# Tuning a minibinder against a bacterial thioredoxin

The target was a bacterial thioredoxin, from a protein family known for thiol-disulfide exchange. Its binding site combined an exposed strand, a short helix and the surrounding loops. All structures and binding effects described here were computed, not measured.

Target sequence: MTPAVRQRSCAALLLGTLAGIAGAAPSDTPLDFELGGEDGFVRLSAQPPQVSVVNFWRSDCPPCVREMPLLEQTARHHPQIRVVAVAVQQRSETAAGPLHPTPPVLLLHAPSTPRGLLSRFGNPSGALPHTVVLDRERRPCARRTGELDEAWLEAALRRCDR

Starting binder, 90 residues: MELELHGLDDDGEIYLRVEDDDGRVRLLREQRQPNPNEWAFEAEDPDDPPPAEVQRSHADPDVFLVYLFEDDGSAELIFARREGDTLDIL

The predicted pose of the binder on its target:
Amino acid sequence: MTPAVRQRSCAALLLGTLAGIAGAAPSDTPLDFELGGEDGFVRLSAQPPQVSVVNFWRSDCPPCVREMPLLEQTARHHPQIRVVAVAVQQRSETAAGPLHPTPPVLLLHAPSTPRGLLSRFGNPSGALPHTVVLDRERRPCARRTGELDEAWLEAALRRCDR
Amino acid sequence: MELELHGLDDDGEIYLRVEDDDGRVRLLREQRQPNPNEWAFEAEDPDDPPPAEVQRSHADPDVFLVYLFEDDGSAELIFARREGDTLDIL
């Protein structure tokens, strides 16, 4: 007998899929992840409730690099907002790069298989940069694929402050 | 679609069995990595992966983060817990 056990709990995945699945559209379901940072792993749901800007980027992505100062400025000027930069590349790759987000921007790293994380955050194509703004209950209230601008981010933060 | 704990090796790394509605079975194998912060499950056949990606929780090694892909490219995230030889949805 293999140690593998067929569990009816896996069947529950089949029964629940209709309720939790929306195409590329925003969902009321809170988003979550567990990602590695410089000081250990961060589970988003374990953090204090805060409006969060979650940005997906790579160091060899010119529009990602161009928008990083805006994210850093937002984090410095609005300490009530959590700004998270998720590097979609191996930690070893970012360690070699000169472009690390400055505190208080929280730098996290996507897993080596990032497609599930990106698709969960509304980016099935994987195009970068990609930004999701979450309300205090981690529900997505704005998202954008492509380079940020200040007006968009300001409007997104106002929308999510509800 | 069903996700089952399929087996364990002597080091506690797991194999997951993913069966779709047509009965097609594909396996995910936990990769022993020099850097555990970058652990992932890899499809046994990389050219025919299941519509799922799995991470092991670093906070609780019996907990798994399971991304389930839908036909439209979206994904759901569920948490599952290993209890001995079983895998329960949280």

Initially, binder Gln55, Ser57 and His58 hydrogen-bonded to Glu34 on the target strand. Binder Glu53, Tyr67 and Phe69 met the stretch from Thr113 to Arg120, which included the helix. Each variant was made from the best design so far and compared with it.

## The target helix and its flanking loops

E53F+L68H+F79W was predicted to bind much more weakly than the start. Binder Glu53 had touched target Thr113 and hydrogen-bonded to the backbone of Gly116. In a shifted pose, Phe53 lay against Pro111 and Thr113, but its ring could not make that bond, a plausible source of the loss. Binder Trp79 touched target Asp32 as well as Arg43, and position 68 had no lasting contact before or after.

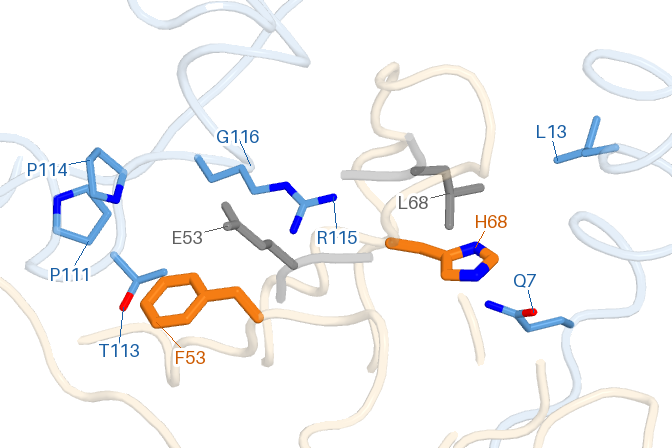
E53F+L68H near target Pro111, Thr113 and Gly116, with old side chains gray, new ones orange and target residues blue. Each close-up shows one of several predicted models, with close polar atoms joined by dashes; the description keeps to bonds found in a majority of the models.

L5G+E53I+Y67F was strongly disfavored by the calculation, which found no reliable bound arrangement. Isoleucine could not replace the hydrogen bond from binder Glu53, and Tyr67 lost its hydroxyl beside target Gly116, Leu117 and Arg120. Glycine may also have loosened the binder's first strand, so the cause remained unresolved.

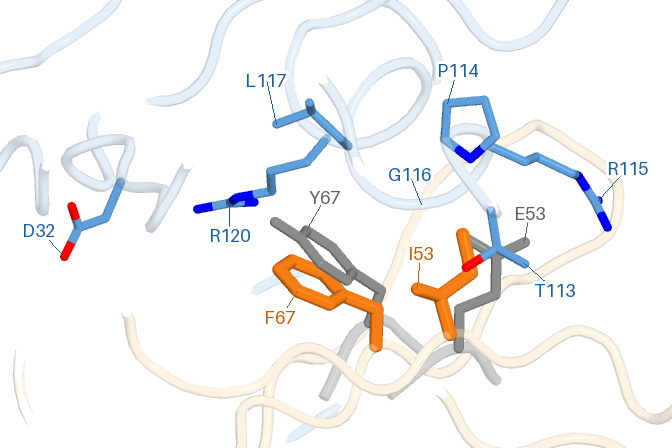
E53I+Y67F overlaid on the earlier pose, with target Thr113, Gly116, Leu117 and Arg120.

With Q31E+R32E+S74E, predicted affinity rose, and this became the best design so far. Binder strand positions 31 and 32 had no persistent target contact before or after. Loop residue Ser74 had grazed target Ser119, and Glu74 also brushed Gly122. The pose moved, bringing binder Pro36 against target Arg91. Added negative charge may have suited this arginine-rich surface, but the contacts did not single out any mutation.

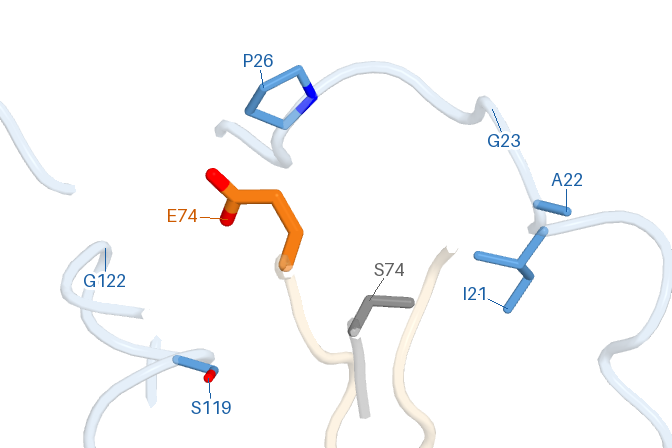
S74E beside target Ser119 and Gly122.

Predicted affinity fell sharply with E2S+E4M+H6F+E38D. Binder Glu38 had rested on target Pro111 and hydrogen-bonded to Ser112, and the shorter Asp38 kept those interactions. However, binder positions 2 and 4 lost their faint contact with target Leu13, and the pose shifted. Despite some gains elsewhere, binder Gln33 left target Ser112, while Asn35 and Pro36 left Arg91. Either the shorter reach at 38 or the altered first strand could have caused this.

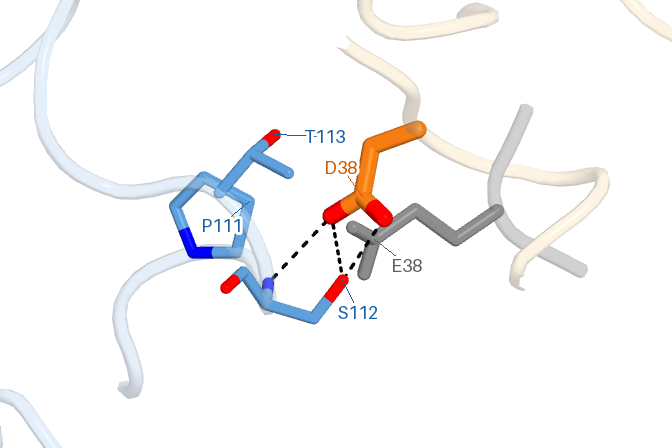
E38D with target Pro111, Ser112 and Thr113, the old binder overlaid on the new pose.

## The target's N-terminal segment

The calculation heavily disfavored L3I+E4R+Y67R+A75G and could not place the binder with confidence. Binder Leu3 had made no stable contact, and Glu4 had only skimmed target Leu13. Binder Tyr67 and Ala75 had both lain on the target helix. Replacing the tyrosine ring with a positive charge beside target Arg120 was a likely problem, though it was not tested alone.

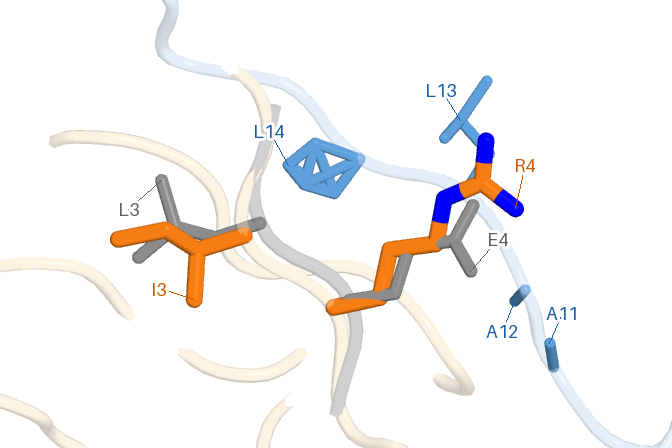
L3I+E4R overlaid on the earlier pose, near target Ala12, Leu13 and Leu14.

E4V+G7I+S57K+E70Y was predicted to bind far more weakly, with no dependable model of the complex. Binder Glu4 and Glu70 had made only glancing contacts, with target Leu13 and Gly23 respectively, whereas Ser57 had hydrogen-bonded to target Glu34. Lysine complements glutamate in charge but may have been too long here. Replacing Gly7 could also have strained a binder loop.

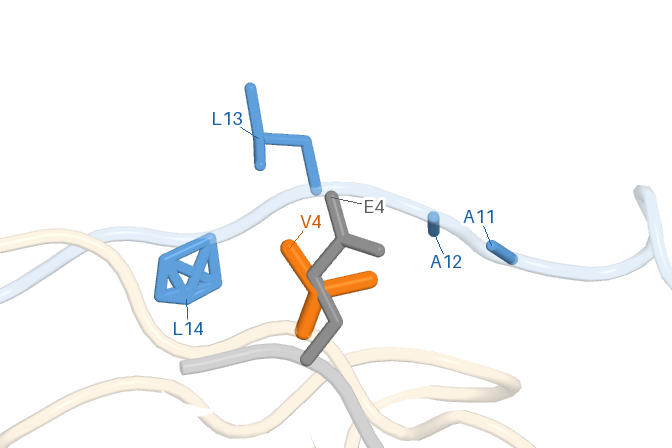
E4V superimposed on the earlier pose, beside target Ala11 through Leu14.

## The strand around target Glu34

V25E+P51K+H58M+A75G was predicted to bind more tightly, and all four mutations were carried forward. Binder Met58 kept histidine's backbone hydrogen bond to target Glu34 and its contacts with Glu34 and Phe41, while also reaching Leu35 and Gly36. A flexible, nonpolar side chain plausibly fitted this patch better than the ring.

Binder Gly75 gave up alanine's packing against target Ser119 but made backbone hydrogen bonds to both Ser119 and Arg120, where alanine had bonded only to Arg120. Binder Lys51 grazed target Arg115, and Glu25 stayed clear of the target. As the pose adjusted, binder Met1 and Asp20 met target Ile21, while contacts with target Gln90 and Arg91 were lost. The gain belonged to the combination, although it suggested that A75G alone had not caused the earlier loss.

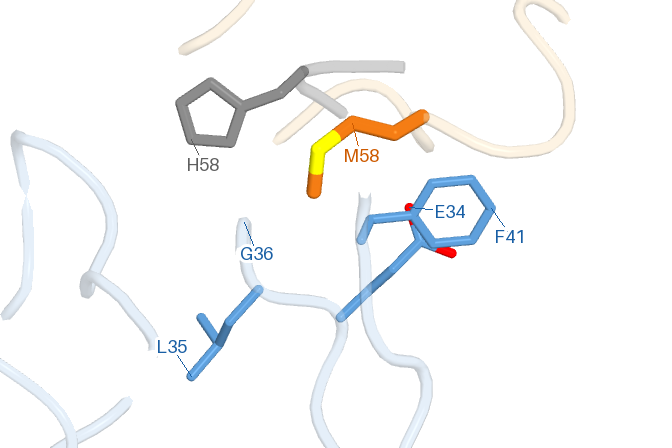
H58M with target Glu34, Leu35, Gly36 and Phe41, the old binder overlaid on the new pose.

R26T+W39E+M58K caused a large fall in predicted affinity, and no credible pose emerged. Lysine resembles methionine in shape, but it would have brought a charge to the patch at target Leu35 and Phe41. Binder Trp39 had scarcely touched target Thr113 and Arg26 had no regular partner, so those strand mutations may have acted through the binder's fold.

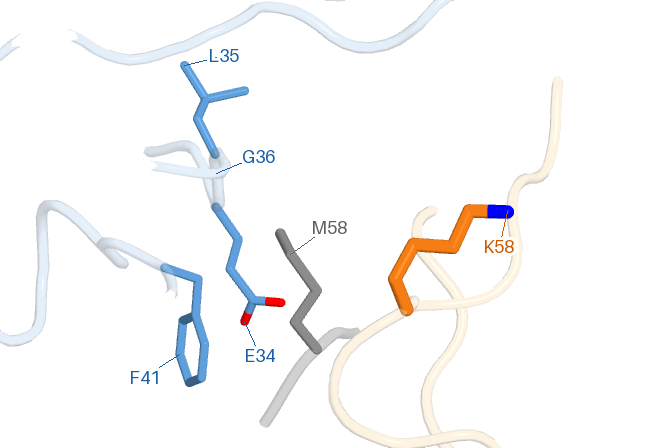
M58K placed on the earlier pose, among target Glu34, Leu35, Gly36 and Phe41.

L3I+P50L+F79W left predicted affinity about the same and was not kept. Binder Phe79 had covered target Asp32 and Arg43, whereas Trp79 touched only Arg43. Binder position 50 lost target Ile21, as did Met1 and Asp20, and position 3 remained off the interface. Those lost contacts seemed dispensable, and F79W now looked a less likely cause of the first variant's decline.

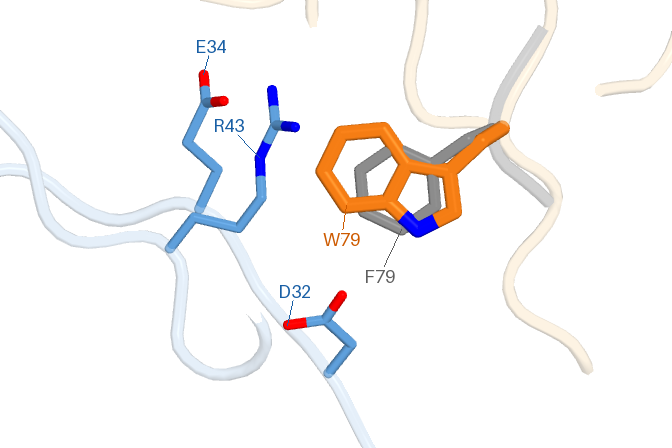
F79W beside target Asp32, Glu34 and Arg43.

## The rim at target Ser112 and Ala22

E38K+D48W+I78V was strongly disfavored by the calculation, leaving the binder's placement uncertain. Of the three binder residues, only Glu38 had consistently engaged the target, touching Pro111 and hydrogen-bonding to the backbone and side chain of Ser112. Lysine cannot accept hydrogen bonds as a carboxylate does, which offered the simplest explanation.

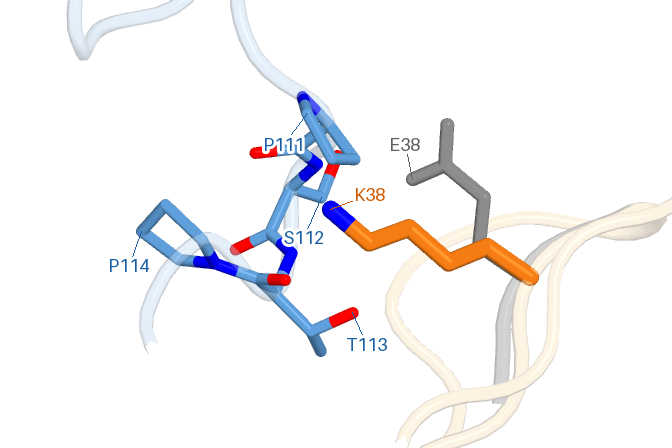
E38K overlaid on the earlier pose, next to target Pro111, Ser112 and Thr113.

For D48E+L65Y+E70R, predicted binding was much weaker. On its strand, binder Tyr65 added target Phe33 to leucine's contact with Glu34, but loop residue Arg70 lost the contact Glu70 had made with target Ala22. Position 48 stayed unengaged. The pose shifted, separating binder Met1 and Asp20 from target Ile21, and binder Ala40 from target Thr113. The larger ring or the reversed charge may have displaced the binder.

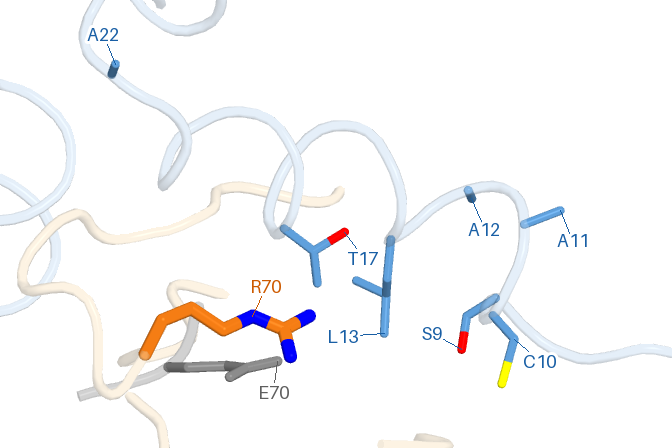
E70R with target Leu13, Thr17 and Ala22.

## Around target Asp32 and Arg120

Predicted affinity dropped steeply for D48L+K51L+E53G+L77M, which gave no trustworthy complex. In the best design so far, binder Glu53 lay against target Thr113 and Arg115 and hydrogen-bonded to the backbone of Arg115 and Gly116. A carboxylate suits the exposed amides at the start of a helix, and glycine would have removed that support. Changes to binder Leu77, against target Asp32, and Lys51, near target Arg115, may have contributed.

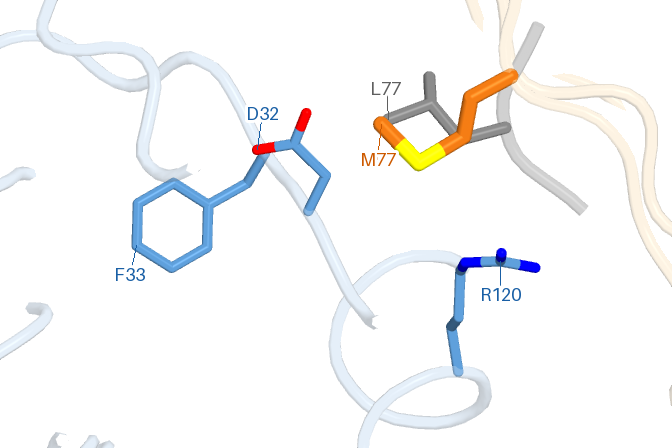
L77M near target Asp32, Phe33 and Arg120.

D48Y+P50V+E74Q was predicted to bind about equally well, so the best design so far stood. Binder Glu74 had by now formed a salt bridge with target Arg143. Gln74 replaced it with a hydrogen bond, stayed against Gly122, touched Pro26 and Arg120, and bonded to the Arg120 backbone. These additions may have offset the lost charge. Binder Tyr48 found no partner, and Val50 lost proline's contact with target Ile21.

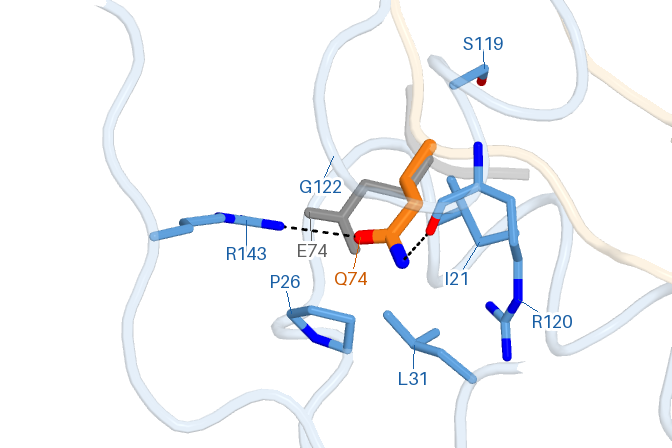
E74Q among target Pro26, Arg120, Gly122 and Arg143.

R26D+E53H+E74H+L77R was heavily disfavored by the calculation and had no well-defined pose. It removed the binder carboxylates facing the start of the target helix and Arg143. Binder Arg77 might have paired with target Asp32, but it would also have been near Arg120. Poorer charge matching was a reasonable, unproven explanation.

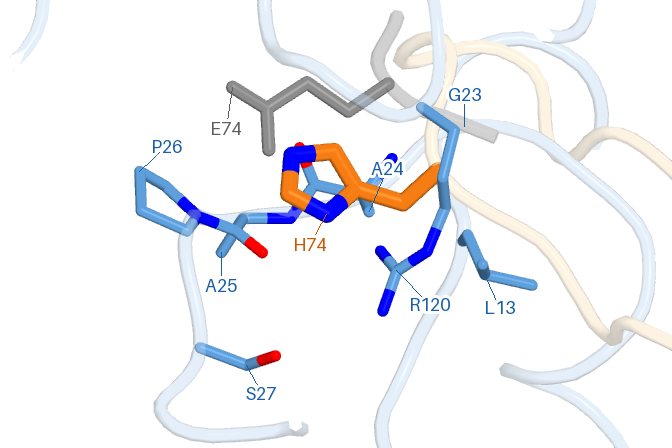
E74H superimposed on the earlier pose, with target Gly23, Pro26 and Arg120.

## Across the strand and helix

With D20T+E32L+M58P+F79Q, predicted affinity fell a long way, and the binding mode was unresolved. Proline lacks an amide hydrogen and restricts the backbone, so it may have disrupted the bond from binder position 58 to target Glu34, besides removing methionine's packing. Binder Phe79 also lost its ring beside target Arg43, while Asp20 and Glu32 had touched target Ile21 and Thr113 respectively.

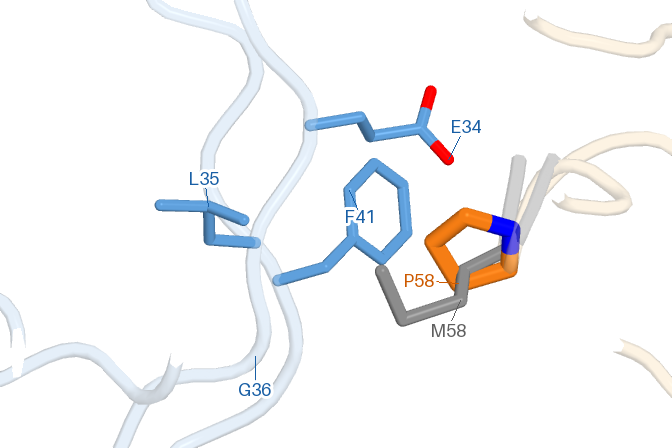
M58P overlaid on the earlier pose, beside target Glu34, Leu35, Gly36 and Phe41.

Y67R+L68V+F69Y+E76P was predicted to bind far more weakly, again without a convincing pose. Binder Tyr67 and Phe69 had covered the target helix, and Leu68 had touched target Ile21. As before, Arg67 may have been repelled by target Arg120. Binder Glu76 had only light contacts, but proline could have distorted its strand. The subtler mutations could not be judged separately.

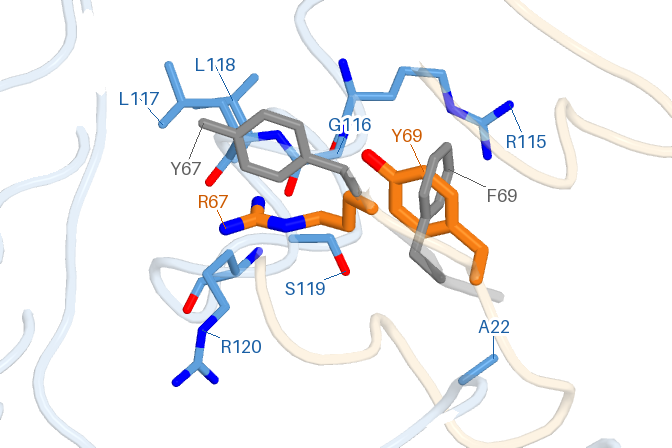
Y67R+F69Y placed on the earlier pose, against target Arg115 through Arg120.

## The resulting interface

The best design overall carried Q31E+R32E+S74E and V25E+P51K+H58M+A75G. It was predicted to bind much more tightly than the start, with a confidently modelled interface.

Final sequence: MELELHGLDDDGEIYLRVEDDDGRERLLREEEQPNPNEWAFEAEDPDDPPKAEVQRSMADPDVFLVYLFEDDGEGELIFARREGDTLDIL

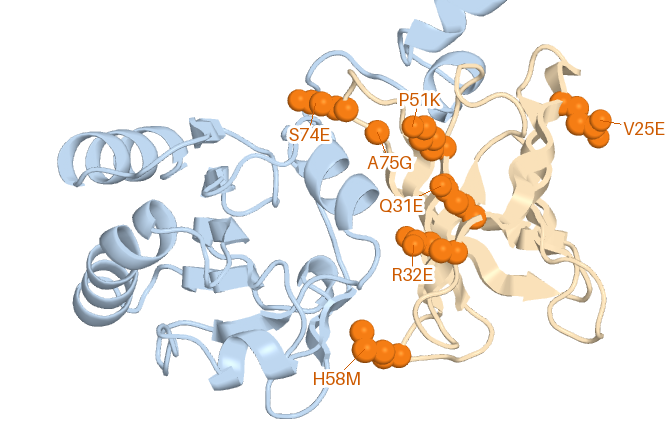
The final complex, with the target pale blue, the binder pale orange and side chains that differ from the start as orange spheres.

The predictions favored a binder that held both the target strand and the helix. At the strand, binder Gln55, Ser57 and the backbone of position 58 hydrogen-bonded to target Glu34, while a flexible, nonpolar Met58 extended to Phe41. At the helix, the favored designs had glutamate at binder position 53, aromatic rings at 67 and 69, and a small residue at 75 whose backbone could reach target Arg120.

Around the edges, they kept an acidic hydrogen-bond acceptor at binder position 38 for target Ser112. Glutamate or glutamine served at 74, facing target Arg143, and phenylalanine or tryptophan at 79, facing target Arg43. Binder positions 3, 48 and 50 tolerated some change.

The calculation disfavored variants that replaced binder Glu53, put positive charge at 38, 57, 58, 67, 70 or 77, or introduced proline at 58 or 76. Because each of these mutations came with others, they marked likely hazards rather than individually established effects.